# A nanobody against a DUF5678 domain

The binder covered a strand of the target, the end of a neighbouring helix and the loops around them, a surface mixing charged and hydrophobic side chains. The target was a DUF5678 domain-containing protein from Paenibacillaceae.

Target sequence: MSDLRWNEVQERFPNEWVVFEATKAYSKEGQRYIEEMTVIDVFEDSSKALKRYSELHQQAPHREYCFFHTSRPEVVARERYMGIRGPR

Starting nanobody: QVQLQESGGGLVQAGGSLRLSCTTSGFISGNHALSWFRQAPGEEREFVGRIIVSDSSTRYADSVKGRFTISRDNAKNTFYLQMNSLKTEDTAVYYCAAFSRKRQQDYWGQGTQVTVSS

Structure prediction before any mutation:
Amino acid sequence: MSDLRWNEVQERFPNEWVVFEATKAYSKEGQRYIEEMTVIDVFEDSSKALKRYSELHQQAPHREYCFFHTSRPEVVARERYMGIRGPR
Amino acid sequence: QVQLQESGGGLVQAGGSLRLSCTTSGFISGNHALSWFRQAPGEEREFVGRIIVSDSSTRYADSVKGRFTISRDNAKNTFYLQMNSLKTEDTAVYYCAAFSRKRQQDYWGQGTQVTVSS
């Protein structure tokens, strides 16, 4: 039983902000591609999603939490400047 | 395993109201969203609205905001779609669904017909 792919998330939660954990992802040419994820929460409001993301990140900064609006066709983000992934 | 059954569909005049019920069996947890979708002939399935089990928060498609309301009755293992101010455009087969937010397992009812006449 696998986690969700983005198109499945989009079908379940159209036009929502989704807070999720990436569970299968890879990096290529400075981009982070997320193939599978586990949905944690969904919100109509981006500020609530940001707040939820911030809480999760503060508690477990090493886990790959993200939030995206399901109107986006892909879940890909620039991974450029690896030091920007956190002060370390 | 979750099983879903819709009821309450029928023929109603435009401007009228109708309440659909979706009876759930099996385990429903805070990780679930309970949703209504609809599909008219020759069209893609359209999201109508959903309720999050853990906090009862709701969201509706723009086409139905202010007219449709989703509610739950945990004692009866049932959630509802109250449809007011119905329009002929609301004519469709209505499906209830239960989605786990953490797994790919989706559960769907078989659908109930709603026909809105002018």
């Amino acid at each position: 039983m696998s986690d969700l792919r983005w198109n499945e998330v989009q079908e379940r939660f159209p036009n929502e902000w989704v807070v999720f954990e990436a569970t299968k992802a890879y990096s290529k040419e400075g981009q982070r591609y997320i193939e599978e994820m586990t949905v944690i929460d969904v919100f109509e409001d981006s500020s609530k999603a940001l707040k939820r993301y911030s809480e999760l990140h503060q508690q477990a900064p090493h886990r790959e939490y993200c939030f995206f609006h399901t109107s986006r066709p892909e879940v890909v983000a620039r991974e450029r400047y690896m030091g920007i992934r956190g002060p370390r | 395993q979750v099983q879903l059954q819709e009821s309450g569909g029928g023929l109603v005049q435009a401007g009228g109201s109708l309440r659909l019920s979706c009876t759930t069996s099996g385990f429903i947890s805070g990780n679930h969203a309970l949703s209504w979708f609809r599909q008219a002939p020759g069209e893609e399935r359209e999201f109508v609205g959903r309720i999050i089990v853990s906090d009862s928060s709701t969201r509706y498609a723009d086409s139905v905001k202010g007219r449709f309301t989703i509610s739950r009755d945990n004692a009866k293992n049932t959630f509802y779609l109250q449809m007011n101010s119905l329009k002929t455009e609301d004519t469709a087969v209505y499906y209830c669904a239960a989605f786990s937010r953490k797994r790919q397992q989706d559960y769907w009812g078989q659908g109930t017909q709603v026909t809105v006449s002018s």

All structures and outcomes were computed, and nothing was measured in a lab. Residues are numbered sequentially along each chain, without an antibody numbering scheme. Each candidate carried swaps made to the template, the best nanobody up to that point.

## CDR3 and the neighbouring loops

F99Y/D106L changed two CDR3 residues at target R12, in the helix: F99 lay against it and D106 formed a salt bridge with it. Modelled with the target, the candidate was seemingly a weaker binder. It could not be placed reliably, but leucine cannot pair with arginine's charge, a plausible cost.

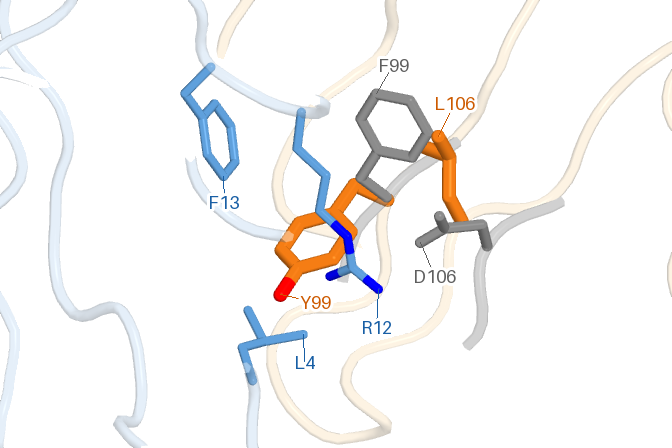
F99Y/D106L is overlaid on the template's pose, with old side chains gray, new ones orange and target L4, R12 and F13 blue. Each close-up shows one of several predicted models, with close polar atoms joined by dashes; the text follows the consensus of the predictions, so the two can differ.

I28T/K102L replaced I28 in CDR1, which had no lasting contact, and K102 in CDR3, which rested on target T38. The candidate lost predicted affinity. No dependable complex emerged to explain why.

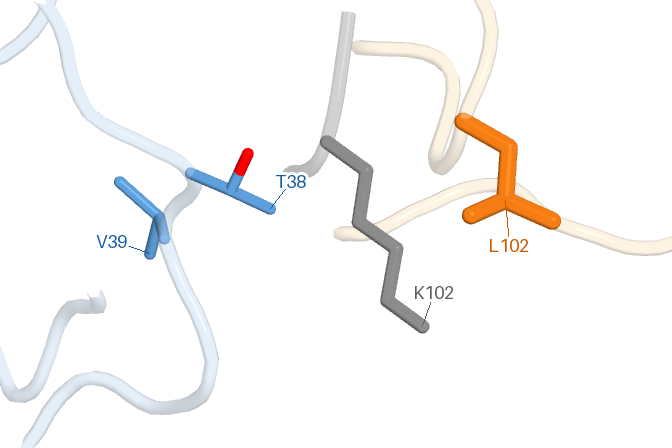
K102L is laid onto the template's pose beside target T38 and V39.

F99Y/S100T altered the ring against target R12 and the serine whose backbone hydrogen-bonded to that arginine. For predicted binding, the pair was detrimental. The pose was uncertain, though both swaps added bulk and may have crowded this spot.

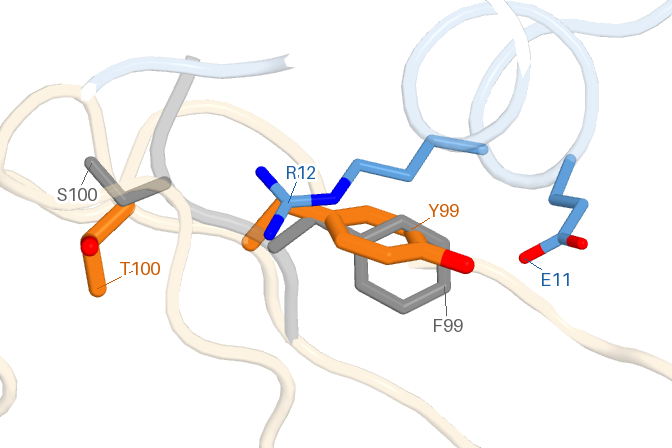
F99Y/S100T is superimposed on the template's pose near target E11 and R12.

R59Y/Q105Y removed a CDR2 arginine that hydrogen-bonded to the backbone of target P14, paired with target E16 and touched target E44. Binder Q105, in CDR3, had met target M1. In the model, this candidate appeared to bind more weakly. Its placement was unresolved, but losing a positive charge beside two glutamates was a likely cause.

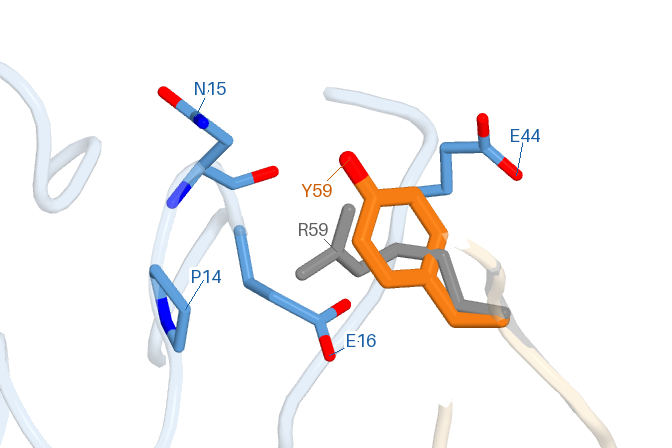
R59Y is overlaid on the template's pose with target P14, N15, E16 and E44.

R103T/Q105R changed two CDR3 residues lying against target M1; the backbone of R103 also hydrogen-bonded to target R12. The candidate gained greatly in predicted affinity and became the template. T103 only grazed target S2 and R105 held no steady contact, but the binder shifted. Its framework F37 now met target R12 and its F99 reached target L4 and F13, while its R101 left target V39. The benefit probably came from this reseating, though neither swap was isolated.

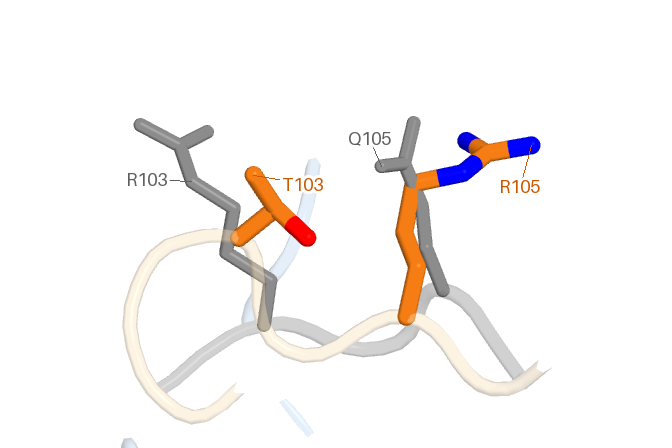
R103T/Q105R is shown with the old binder laid onto the new pose and no target residue near enough to draw.

## CDR1, CDR2 and the target strand

I28T/V53P altered a CDR1 and a CDR2 residue, neither in steady contact with the target. The pair was strongly detrimental to predicted binding. No trustworthy pose resulted, so contacts offered no explanation, although proline may have distorted CDR2.

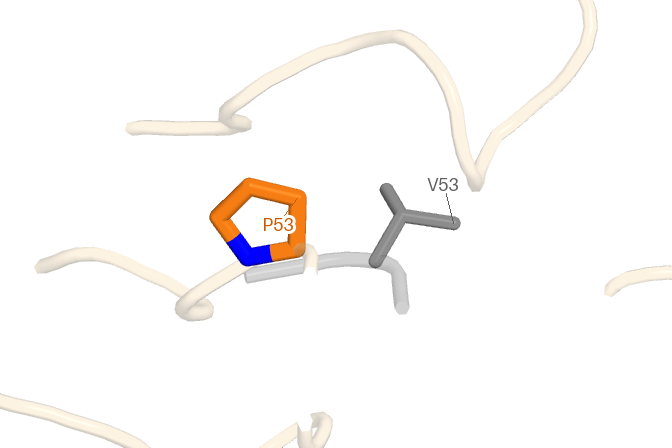
V53P is laid onto the template's pose, with no target residue close enough to show.

G30S/H32L changed two CDR1 residues that also lacked lasting contacts. The modelled candidate was seemingly a stronger binder, and both swaps were carried forward. S30 stayed free, while L32 settled against target V42 in the strand. Binder R59 added a contact with target N15, whereas binder A33 left target F13 and framework K65 lost its salt bridge to target E44. Leucine meeting a hydrophobic valine was a plausible source of the gain, but S30 could have contributed.

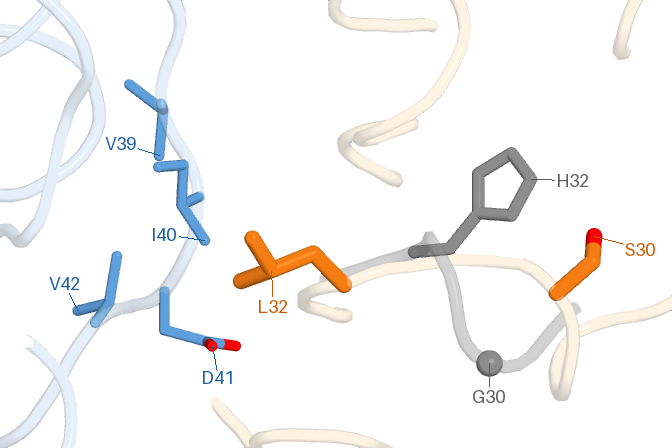
G30S/H32L is shown with target V39, I40, D41 and V42.

In CDR3, T103Q/Q104Y replaced a threonine that brushed target M1 and S2, and a glutamine that lay against target S2, T38 and V39 and hydrogen-bonded to the V39 backbone. Predicted affinity fell. Q103 reached target L4, but Y104 found no stable partner and binder F99 lost target L4 and V39. Glutamine's amide probably suited the strand backbone better than a bulky ring did.

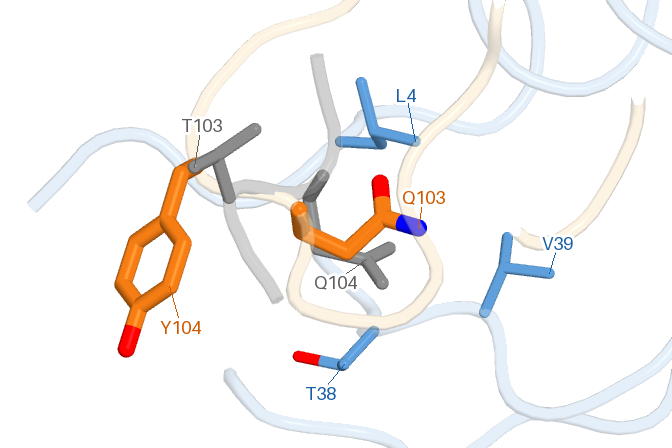
T103Q/Q104Y appears with target L4, T38 and V39, the old binder laid onto the new pose.

L32W/T103Y enlarged the leucine on target V42 and the threonine skimming target M1 and S2. For computed binding, this was highly detrimental. W32 spread over target F13, V39, D41 and V42, and Y103 met target M1. The binder moved: its A33 regained target F13, but its F99 lost target L4 and V39 and its Q104 lost target T38. The large rings apparently made their contacts at the expense of more useful ones.

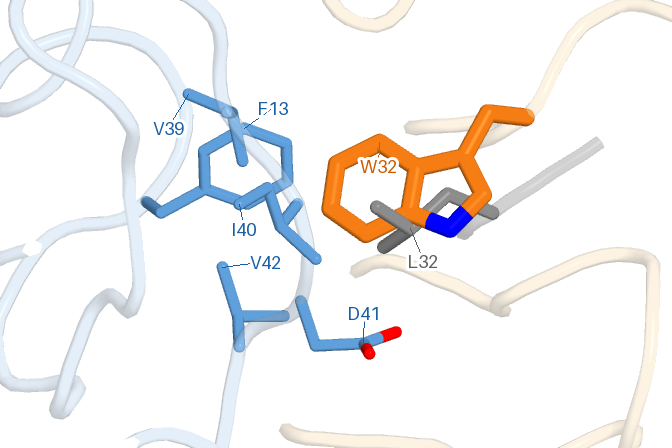
L32W is shown among target F13, V39, I40, D41 and V42.

L32F/R59T changed the same leucine and the arginine that engaged target P14, N15, E16 and E44. The candidate was modelled as a far weaker binder. It had no reliable pose, but threonine could not have kept the salt bridge to target E16, which may explain part of the loss.

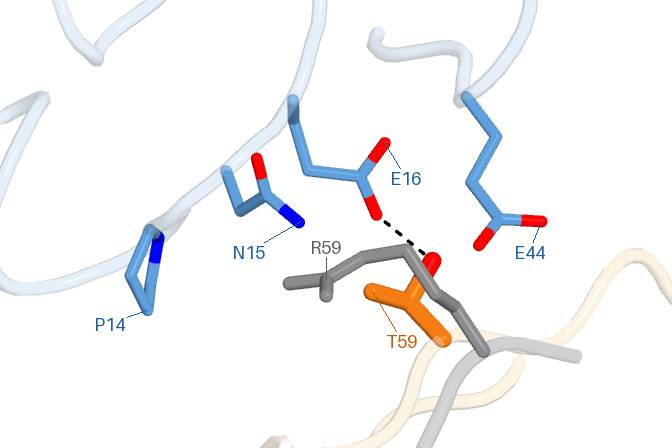
R59T is shown with target P14, N15, E16 and E44.

## Between the target's helix and strand

A97P/F99M altered CDR3, where A97 grazed target R12 and F99 nestled among target L4, R12, F13 and V39. Predicted affinity dropped sharply. P97 still grazed the arginine, but M99 kept only target F13. Binder R59 and R101 lost their hydrogen bonds to the target backbone, and R59 also left target E44. Methionine probably filled the hydrophobic patch less well, and proline may have strained the loop's base.

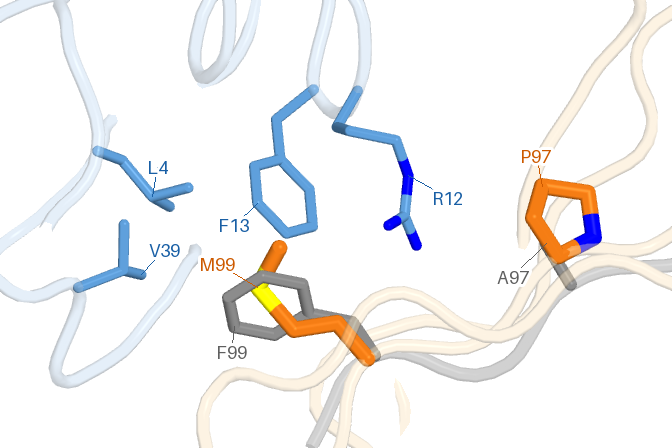
A97P/F99M is shown beside target L4, R12, F13 and V39.

L32T/D106N shortened the leucine on target V42 and neutralised the aspartate paired with target R12. The effect on predicted binding was severely detrimental. T32 only skimmed target I40, D41 and V42, while N106 touched target R12 without a salt bridge. Looser packing and the missing charge could both have mattered.

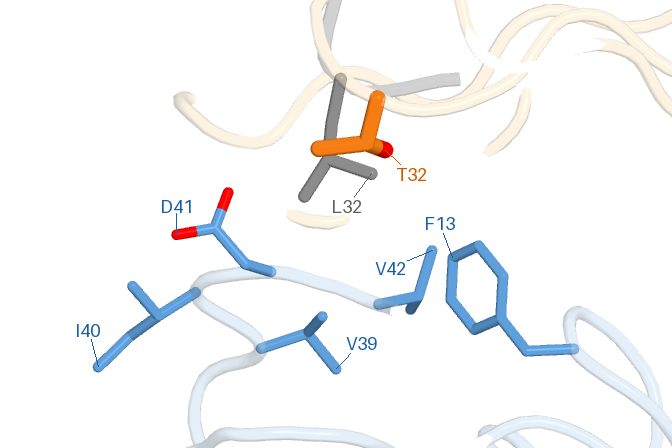
L32T appears with target F13, V39, I40, D41 and V42.

R101D/R105Q reversed the charge of a CDR3 arginine that lay on target I40, hydrogen-bonded to its backbone and formed a salt bridge with target D41. It also returned binder R105, which had no steady partner, to glutamine. The modelled candidate seemed a stronger binder and became the template. D101 merely brushed target V39 and I40, as Q105 did target S2. Binder A33 regained target F13, and binder F99 left target R12. These contacts did not explain the gain, which came despite a lost salt bridge.

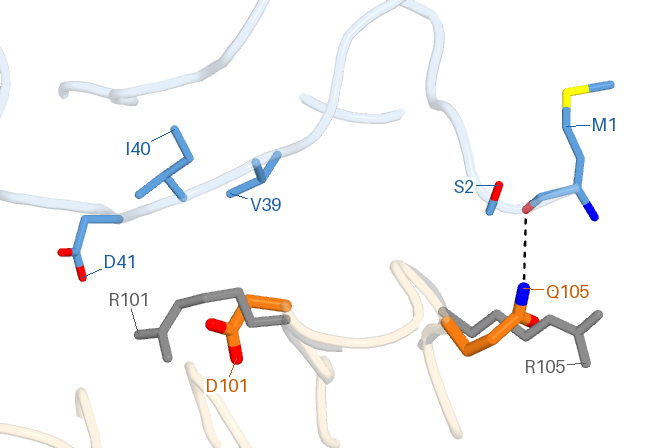
R101D/R105Q is shown with target M1, S2, V39, I40 and D41.

F99R/D106E replaced the ring on target L4, F13 and V39 and lengthened the acid paired with target R12. The candidate lost much of its predicted affinity. No credible complex formed; a positive charge probably suited neither the hydrophobic patch nor the target arginine beside it.

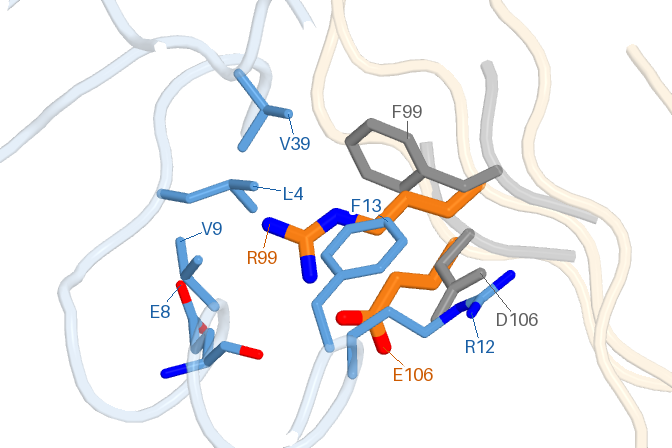
F99R/D106E is overlaid on the template's pose with target L4, E8, V9, R12, F13 and V39.

L32H/T58I changed the CDR1 leucine, which now rested on target D41, and a CDR2 threonine that just reached target E44. For predicted binding, the pair was very detrimental. The pose was uncertain, but the result agreed with the earlier hint that leucine suited the strand better than histidine.

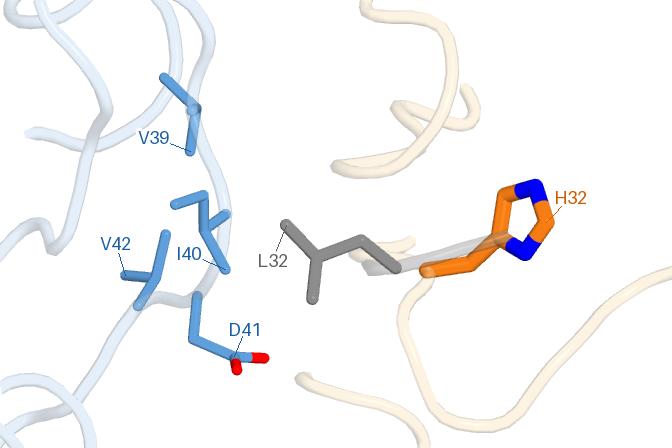
L32H is shown beside target V39, I40, D41 and V42.

F99Y/T103N added a hydroxyl to the ring on target L4, F13 and V39 and replaced the threonine grazing target S2. In the modelled complex, the candidate looked far weaker. Y99 kept the ring's contacts and hydrogen-bonded to the backbone of target V39, while N103 brushed target M1. Binder Q104 lost its hold on V39 and bonded to target T38 instead. The hydroxyl may have displaced the glutamine, so a new hydrogen bond came at the price of an existing one.

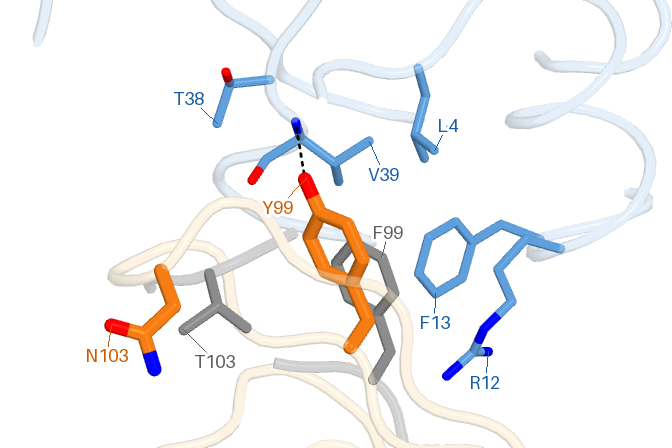
F99Y/T103N appears with target L4, R12, F13, T38 and V39.

F99Y/D106L was then made on the current template, where F99 covered the hydrophobic patch and D106 paired with target R12. Computed affinity fell steeply. As before, no pose could be trusted, and the missing salt bridge was a likely contributor.

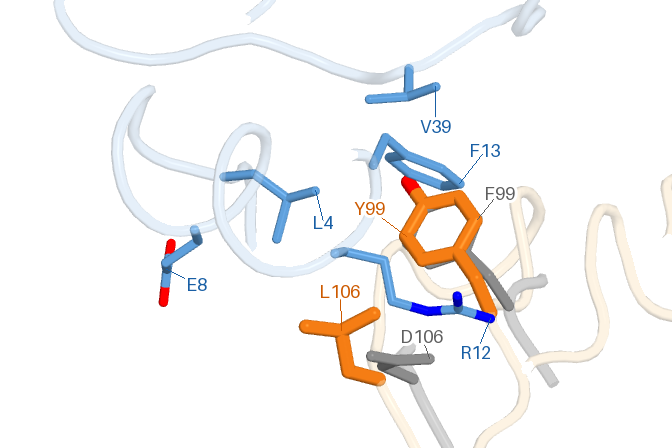
F99Y/D106L is shown with target L4, E8, R12, F13 and V39.

L32K/D106W replaced the leucine against target D41 and the aspartate paired with target R12. The pair was strongly detrimental to expected binding. The complex was unresolved, but any attraction between lysine and target D41 seemingly failed to offset trading the binder's acid for a bulky ring.

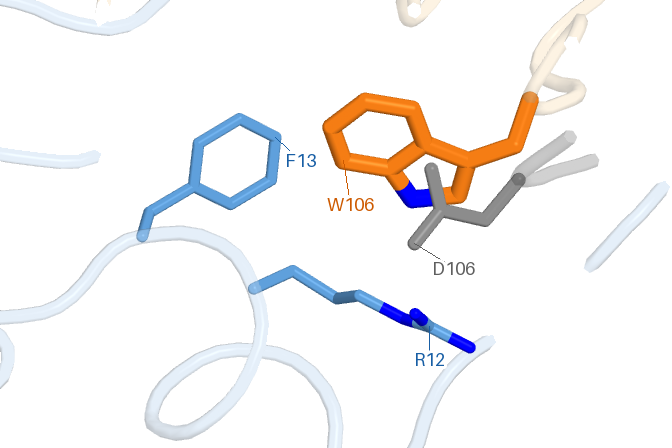
D106W is shown beside target R12 and F13.

## The whole interface

The best design came from the R101D/R105Q candidate. It differed from the start by G30S/H32L/R101D/R103T and was predicted to bind far better, with a confidently modelled interface.

Final nanobody: QVQLQESGGGLVQAGGSLRLSCTTSGFISSNLALSWFRQAPGEEREFVGRIIVSDSSTRYADSVKGRFTISRDNAKNTFYLQMNSLKTEDTAVYYCAAFSDKTQQDYWGQGTQVTVSS

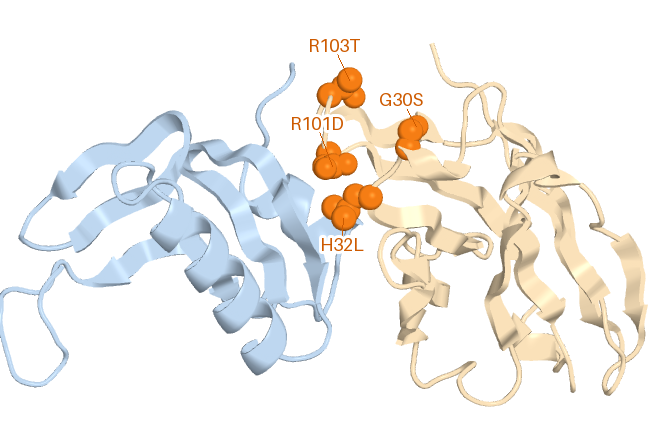
The final complex shows the target in pale blue, the binder in pale orange and side chains differing from the start as orange spheres.

The predictions favored a hydrophobic centre flanked by charge pairs. At the centre, phenylalanine at binder position 99 covered target L4, F13 and V39, while glutamine at 104 hydrogen-bonded to the strand backbone. Target R12 was met by binder D106, supported by S35 and F37, and target E16 by binder R50 and R59. Hydrophobic side chains completed the site, with binder L32 on target D41, A33 on target F13, F47 on target P14 and I52 on target V42. Short side chains at binder positions 101 and 103 were favored despite making little contact.

The predictions disfavored candidates that replaced binder F99, even with tyrosine, or D106, even with glutamate or asparagine. The same held for losing R59 or Q104, putting aromatic, polar or charged residues at 32, or placing proline at 53 or 97. Because every swap was tested alongside another, these preferences for single positions remained inferences.